The binder covers a surface built from two helices and the neighbouring loops of its target, a cyclic nucleotide-binding domain-containing protein from Thalassospira. Leucines, a cysteine and a phenylalanine lie there among acidic side chains. The binder is a helical minibinder of 73 residues.

Target sequence: MLTLRDCIDFSDLSEEEILAIAECEHIPLLSALEEGESLVHTPRGRKQIAVMIDGQAEICERTGNTVHARHLRRVRDVFLNRFGKVVAGP

Starting binder: SLSEKEKEEVDRKIDEAAELIREAKEKGDEEFIRLIGVLYVILMGKVMSGASDEQALEILERFLRTIKEALSQ

Modelled complex:
């Protein structure tokens, strides 16, 4: 049996990253996986993913969902750390 | 770079993957077909992103195993 979990496990993205993209783009989860996978293999594409997640976090913060905004920024930070150098913060 | 033998093996694995995808599409319902399409996108992303030919073989073998296991159910 083939499931969405199988696709996520085969992919280069975490479920949280895929969910964040889906939220940002207002698209189904499987479509977000496809888009994310097409982007994740280049530094420019990974930057685009990070920008999408950060943009959604900004929207959440402006609309009062500060807990979710914080979660999304953590997802972005974990993503960047996994695929490239992350400048150490305070 | 690959020897002629290694290039032929990659080609065989690609052909096997294509045939297995065709079988999966004939056997599966709409959901199964959609999931196969997504797995193919992931495969191509990994292969086209600068994978060595040895890495491409490993990824193709993993893809083929995933589909074969799904079809055996």

Every structure and outcome here is a computational prediction, and none comes from an experiment. Each design makes substitutions in the parent sequence, the best binder so far, and is compared with it.

## Design 1

Is threonine 66 to methionine predicted to strengthen or weaken binding? To strengthen it greatly. Thr66, in the binder's third helix, only grazes target Leu2, whereas methionine rests against target Phe10. Binder Ile59 also reaches that ring, though binder Val38 loses target Leu33. A longer, nonpolar side chain probably covers the aromatic ring better. Met66 is carried forward.

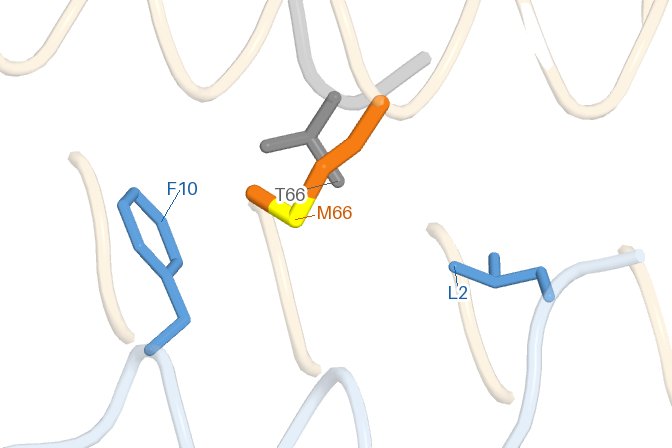
Threonine 66 to methionine beside target Leu2 and Phe10, with the old side chain gray, the new one orange and target residues blue. Each close-up shows one of several predicted models, with close polar atoms joined by dashes; the text follows the consensus of the predictions, so the two can differ.

## Design 2

Would I regret ordering aspartate 53 to leucine? No, predicted binding improves. Neither side chain at this third-helix position keeps a steady contact with the target, so the interface does not explain the gain. Leu53 joins the parent sequence.

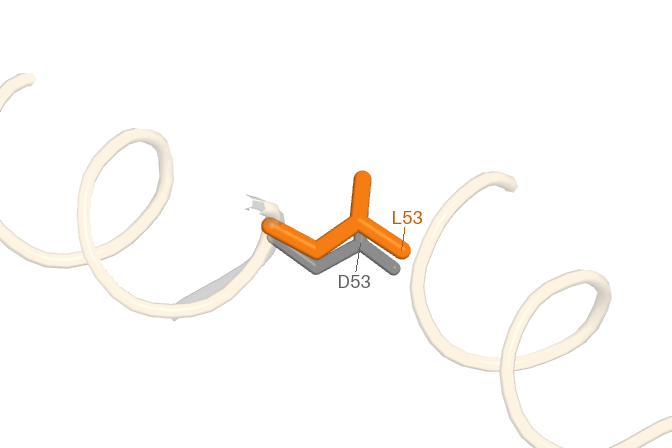
Aspartate 53 to leucine, with no target residue near enough to draw.

## Design 3

How does binding shift, if at all, with arginine 62 to phenylalanine and glutamine 73 to threonine? The prediction shifts sharply downward. In the binder, third-helix Arg62 lies against target Phe10, and terminal Gln73 hydrogen-bonds to the backbone of target Met1. Neither replacement holds a contact. Among other rearrangements, binder Phe63 leaves target Phe10. Either substitution could be responsible, and both are dropped.

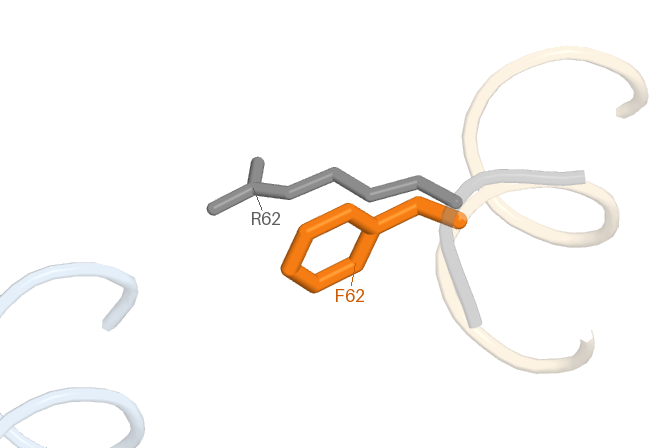
Arginine 62 to phenylalanine, with the old binder laid onto the new pose and no target residue near enough to draw.

## Design 4

Should we expect phenylalanine 32 to glutamine to strengthen or weaken binding? Neither; predicted binding stays about the same. Phe32, in the binder's second helix, touches target Leu2. Glutamine keeps that contact, hydrogen-bonds to the same residue's backbone and reaches target Met1. These gains may simply offset the loss of a hydrophobic ring. The parent sequence stands.

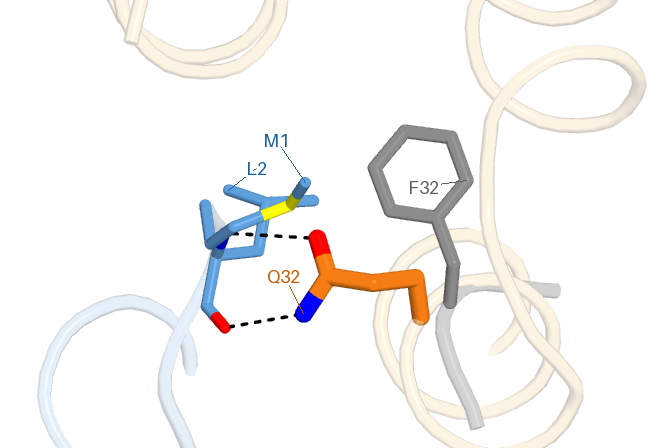
Phenylalanine 32 to glutamine beside target Met1 and Leu2.

## Design 5

Is valine 41 to arginine an order I would regret? Probably; modelled binding gets worse. Val41, in the binder's second helix, sits against target Glu34. Arginine looks like a natural partner for that acid, but here it hardly reaches it and forms no salt bridge. New contacts from binder Val38 to target Leu33 and binder Met66 to target Asp6 apparently do not compensate. Valine stays.

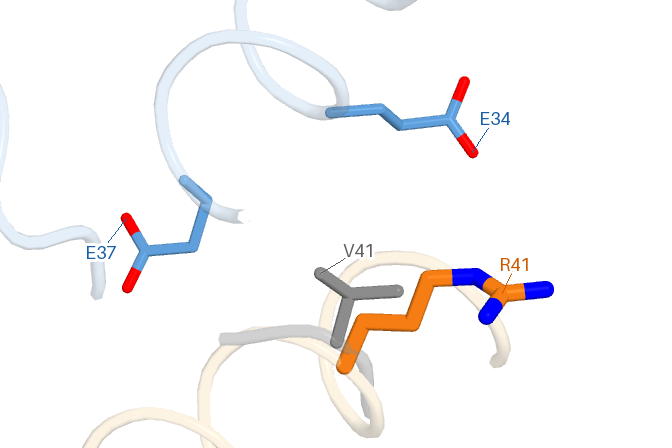
Valine 41 to arginine beside target Glu34 and Glu37.

## Design 6

Does binding move with phenylalanine 32 to glutamine plus methionine 66 to isoleucine? It is predicted to move upward. Binder Gln32 again bonds to the backbone of target Leu2, while Ile66 keeps target Phe10 and adds target Asp6. Further along the binder's third helix, Ile67 meets target Leu2 and Ala70 makes a backbone-to-backbone hydrogen bond with target Met1.

Glutamine alone makes little difference to this parent sequence, so the gain likely comes from isoleucine or from the pairing. Its compact, branched shape may let the helix settle closer. Both substitutions are kept.

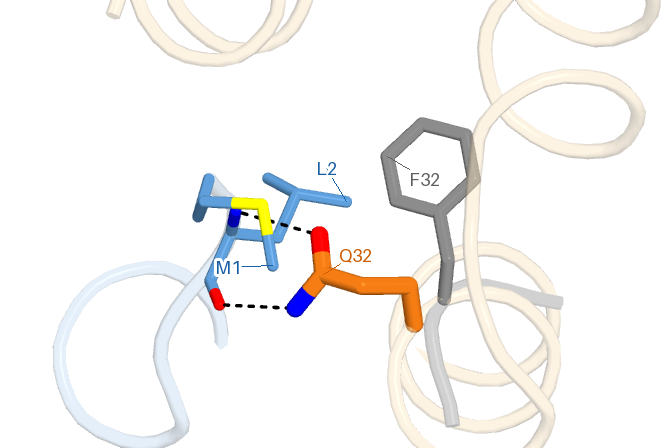
Phenylalanine 32 to glutamine, shown with target Met1 and Leu2.

## Design 7

Are glycine 45 to tyrosine and arginine 62 to valine predicted to tighten or loosen binding? To loosen it greatly. Gly45, in the binder's second helix, only brushes target His41, while tyrosine lies against it. Binder Val62 still touches target Phe10, but binder Lys46 and Phe63 stop packing on that residue, and binder Ser49 loses target His41.

As in design 3, replacing Arg62 coincides with poorer coverage of target Phe10, although neither design isolates that substitution. The pair is discarded.

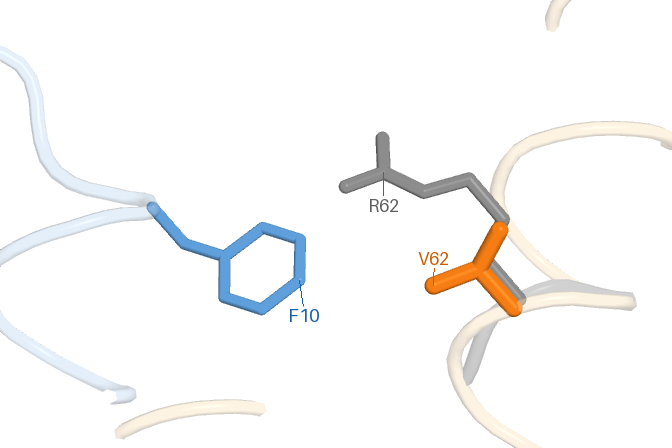
Arginine 62 to valine beside target Phe10, with the old binder laid onto the new pose.

## Design 8

Would I be sorry to order valine 41 to isoleucine with isoleucine 67 to valine? Not really; computed binding is about unchanged. Binder Val41 now only skims target Glu34 and Glu37, and isoleucine makes firmer contact with the former. Shortening binder residue 67, however, gives up target Leu2. The effects may cancel, and neither substitution is kept.

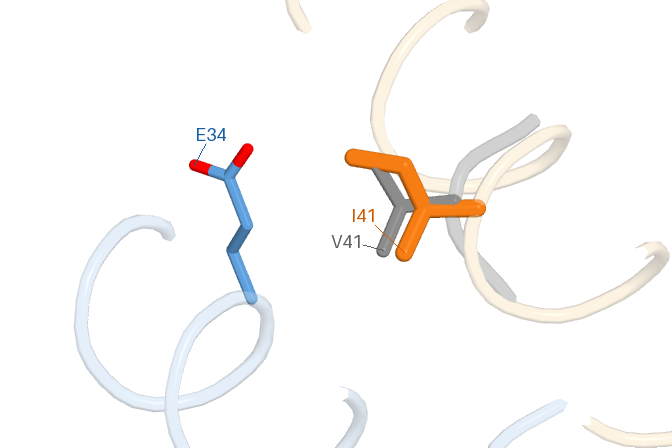
Valine 41 to isoleucine beside target Glu34.

## Design 9

What happens to binding with leucine 35 to tryptophan? It falls steeply in the prediction. Leu35, in the binder's second helix, nestles among target Leu2, Thr3, Cys7 and Leu30. Tryptophan trades target Thr3 for Leu4 and keeps the rest, so the contacts alone hardly explain the fall. The rigid double ring may be too bulky for a space that suits leucine, which stays.

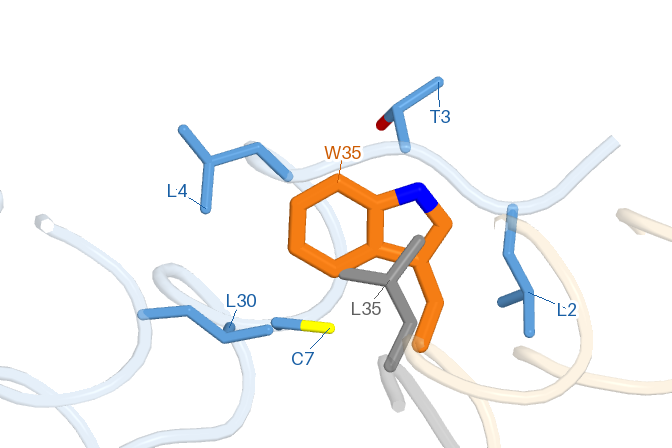
Leucine 35 to tryptophan among target Leu2, Thr3, Leu4, Cys7 and Leu30.

## Design 10

Do alanine 24 to isoleucine and glycine 45 to isoleucine strengthen or weaken binding? They are predicted to strengthen it. Ala24, in the binder's first helix, has no lasting target contact, but isoleucine reaches target Leu2. At binder position 45, a glancing touch on target His41 gives way to packing against target Glu37 and Ser38. Binder Lys46 also gains a salt bridge to target Glu37.

Both larger side chains plausibly fill unused space, though their contributions cannot be separated. Both enter the parent sequence.

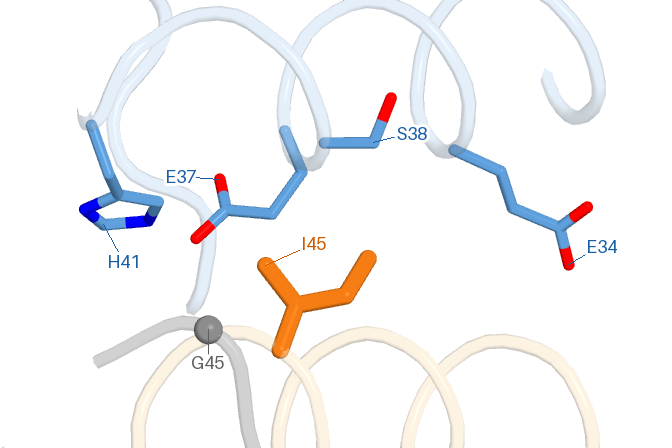
Glycine 45 to isoleucine beside target Glu34, Glu37, Ser38 and His41.

## Design 11

Might I regret choosing alanine 70 to tyrosine? Probably; expected binding worsens. Both side chains touch target Met1 and Leu2, but with tyrosine the backbone hydrogen bond to target Met1 disappears. The ring may hold the two main chains apart. Binder Ile59 gains target Phe10, seemingly too little to make up for this. Ala70 remains.

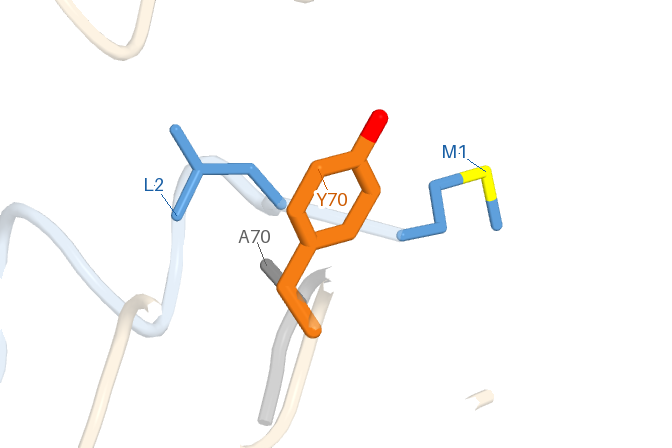
Alanine 70 to tyrosine beside target Met1 and Leu2.

## Design 12

How, if at all, does isoleucine 42 to valine shift binding? The prediction hardly shifts. Ile42, in the binder's second helix, spans target Cys7, Phe10, Ser11, Leu33 and Glu37. Of these, valine retains only Phe10 and Glu37, which suggests that the other contacts add little. The parent sequence keeps isoleucine.

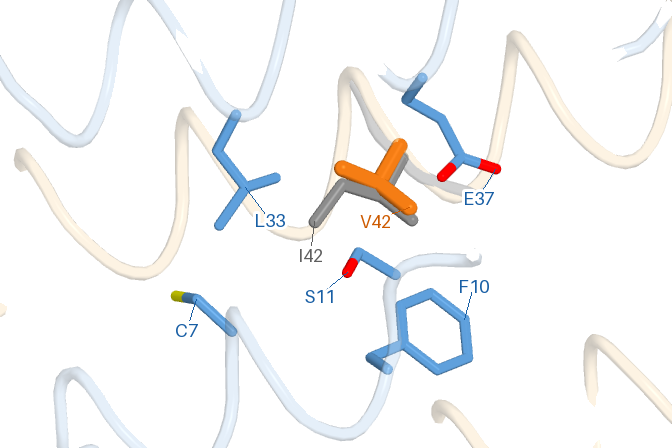
Isoleucine 42 to valine among target Cys7, Phe10, Ser11, Leu33 and Glu37.

## Design 13

In the present parent sequence, does valine 41 to arginine strengthen or weaken binding? Neither; predicted binding holds about level. Arginine preserves valine's contact with target Glu34 and this time adds a salt bridge to it, while binder Ile59 meets target Phe10. The substitutions kept since design 5, including nearby Ile45, may position arginine better. Still, an exposed ion pair often barely repays the cost of shedding water. Val41 stays.

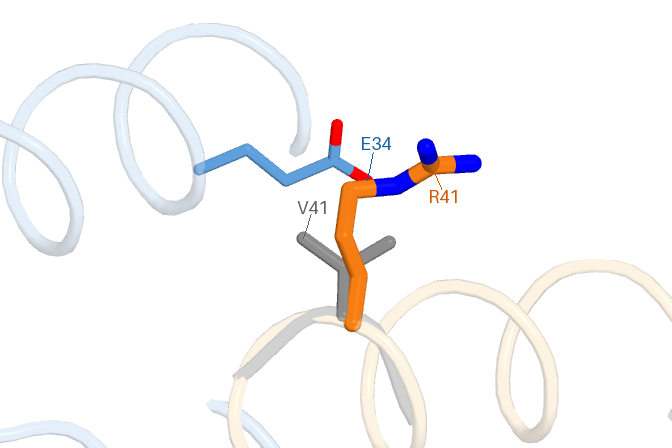
Valine 41 to arginine beside target Glu34.

## Design 14

Is glutamine 32 to arginine something I would regret ordering? Not really; modelled binding is much the same. Arginine reproduces the contacts with target Met1 and Leu2, including the hydrogen bond to the latter's backbone, so either donor seems to serve. Binder Leu35 gains target Leu4 as binder Ile67 loses target Leu2. Gln32 is retained.

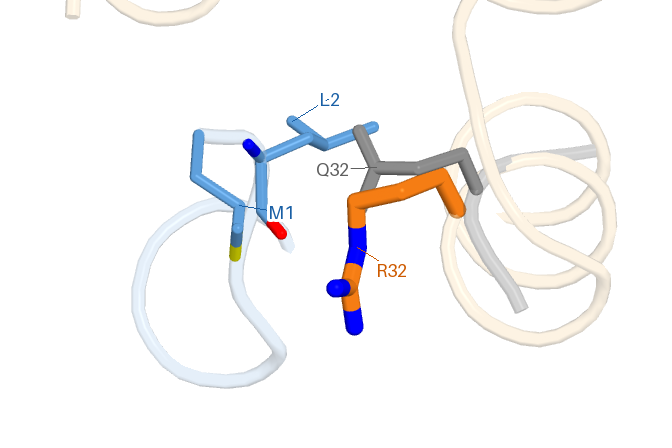
Glutamine 32 to arginine beside target Met1 and Leu2.

## Design 15

Where does binding go with serine 49 to alanine and glycine 50 to alanine? It is predicted to stay about where it is. In this binder loop, residue 49 touches target His41 with or without its hydroxyl, and residue 50 has no steady partner either way. Binder Lys46 loses its salt bridge to target Glu37, and binder Ile59 gains target Phe10. Neither alanine is adopted.

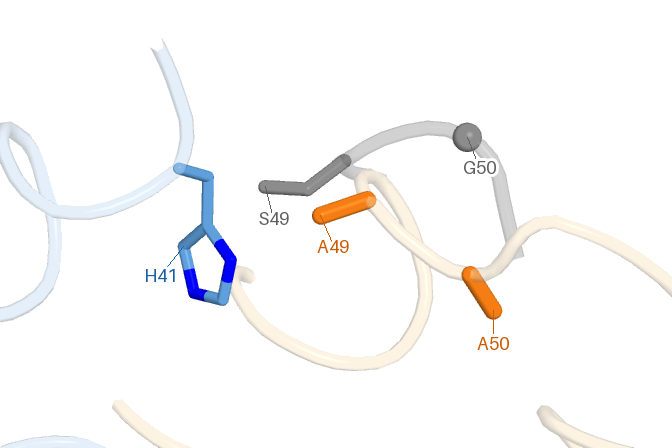
Serine 49 to alanine and glycine 50 to alanine near target His41.

## Design 16

Are glutamate 19 to arginine and isoleucine 42 to valine expected to help or hurt binding? Neither; the prediction is about level. Position 19, in the binder's first helix, makes no stable target contact with either charge. Binder Val42 again keeps only target Phe10 and Glu37. The parent sequence is unchanged.

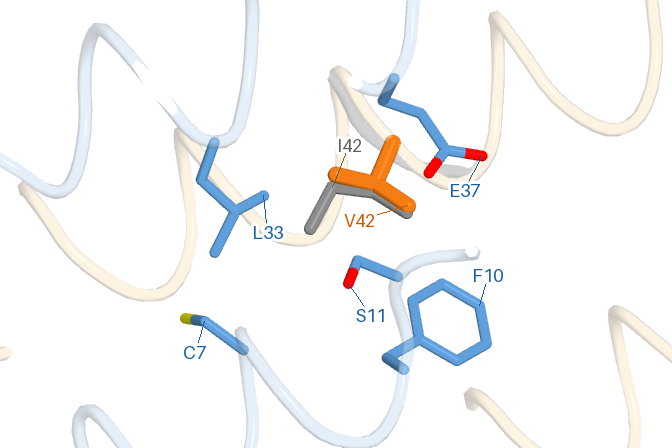
Isoleucine 42 to valine, shown with target Cys7, Phe10, Ser11, Leu33 and Glu37.

## Design 17

Would I regret combining valine 41 to arginine with isoleucine 42 to valine? Not really; computed binding scarcely changes. Binder Arg41 adds its salt bridge to target Glu34, Val42 gives up target Cys7, Ser11 and Leu33, and binder Lys46 leans on target Glu37. Each substitution is roughly neutral alone in this parent sequence, and the pair behaves likewise. Neither is kept.

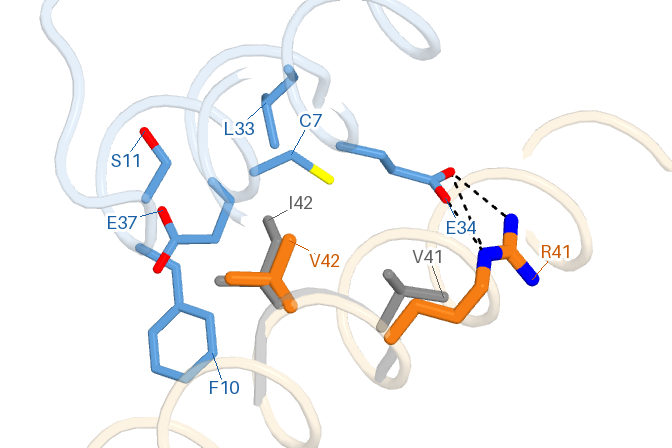
Isoleucine 42 to valine and valine 41 to arginine among target Cys7, Phe10, Ser11, Leu33, Glu34 and Glu37.

## What the target wants

Design 10 is the best overall, with a confidently modelled interface and far better predicted binding than the starting binder. It carries the new residues Ile24, Gln32, Ile45, Leu53 and Ile66.

Final binder: SLSEKEKEEVDRKIDEAAELIREIKEKGDEEQIRLIGVLYVILMIKVMSGASLEQALEILERFLRIIKEALSQ

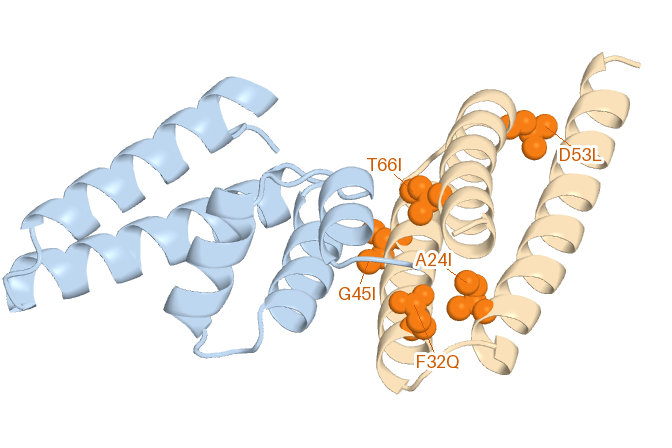
The final complex, with the target pale blue, the binder pale orange and side chains that differ from the start as orange spheres.

The predictions favor a binder that surrounds target Leu2 and Phe10 with mostly nonpolar side chains. Binder Ile24, Leu35, Ile36, Ile67 and Ala70 gather around the leucine, while binder Leu39, Ile42, Leu43, Arg62, Phe63 and Ile66 enclose the phenylalanine. Binder Lys46 hydrogen-bonds to that phenylalanine's backbone and pairs with target Asp12 and Glu37.

On the binder, they favor a medium-sized hydrophobic residue at 66, isoleucines at 24 and 45 taken together, and leucine at 53 for reasons the contacts leave open. Position 32 accepts phenylalanine, glutamine or arginine, and 42 accepts isoleucine or valine. Valine suffices at 41, where arginine is neutral at best despite the acids opposite.

The predictions argue against large rings in place of binder Leu35 or Ala70. They also suggest keeping binder Arg62, with the caution that its replacement is only ever seen alongside a second substitution.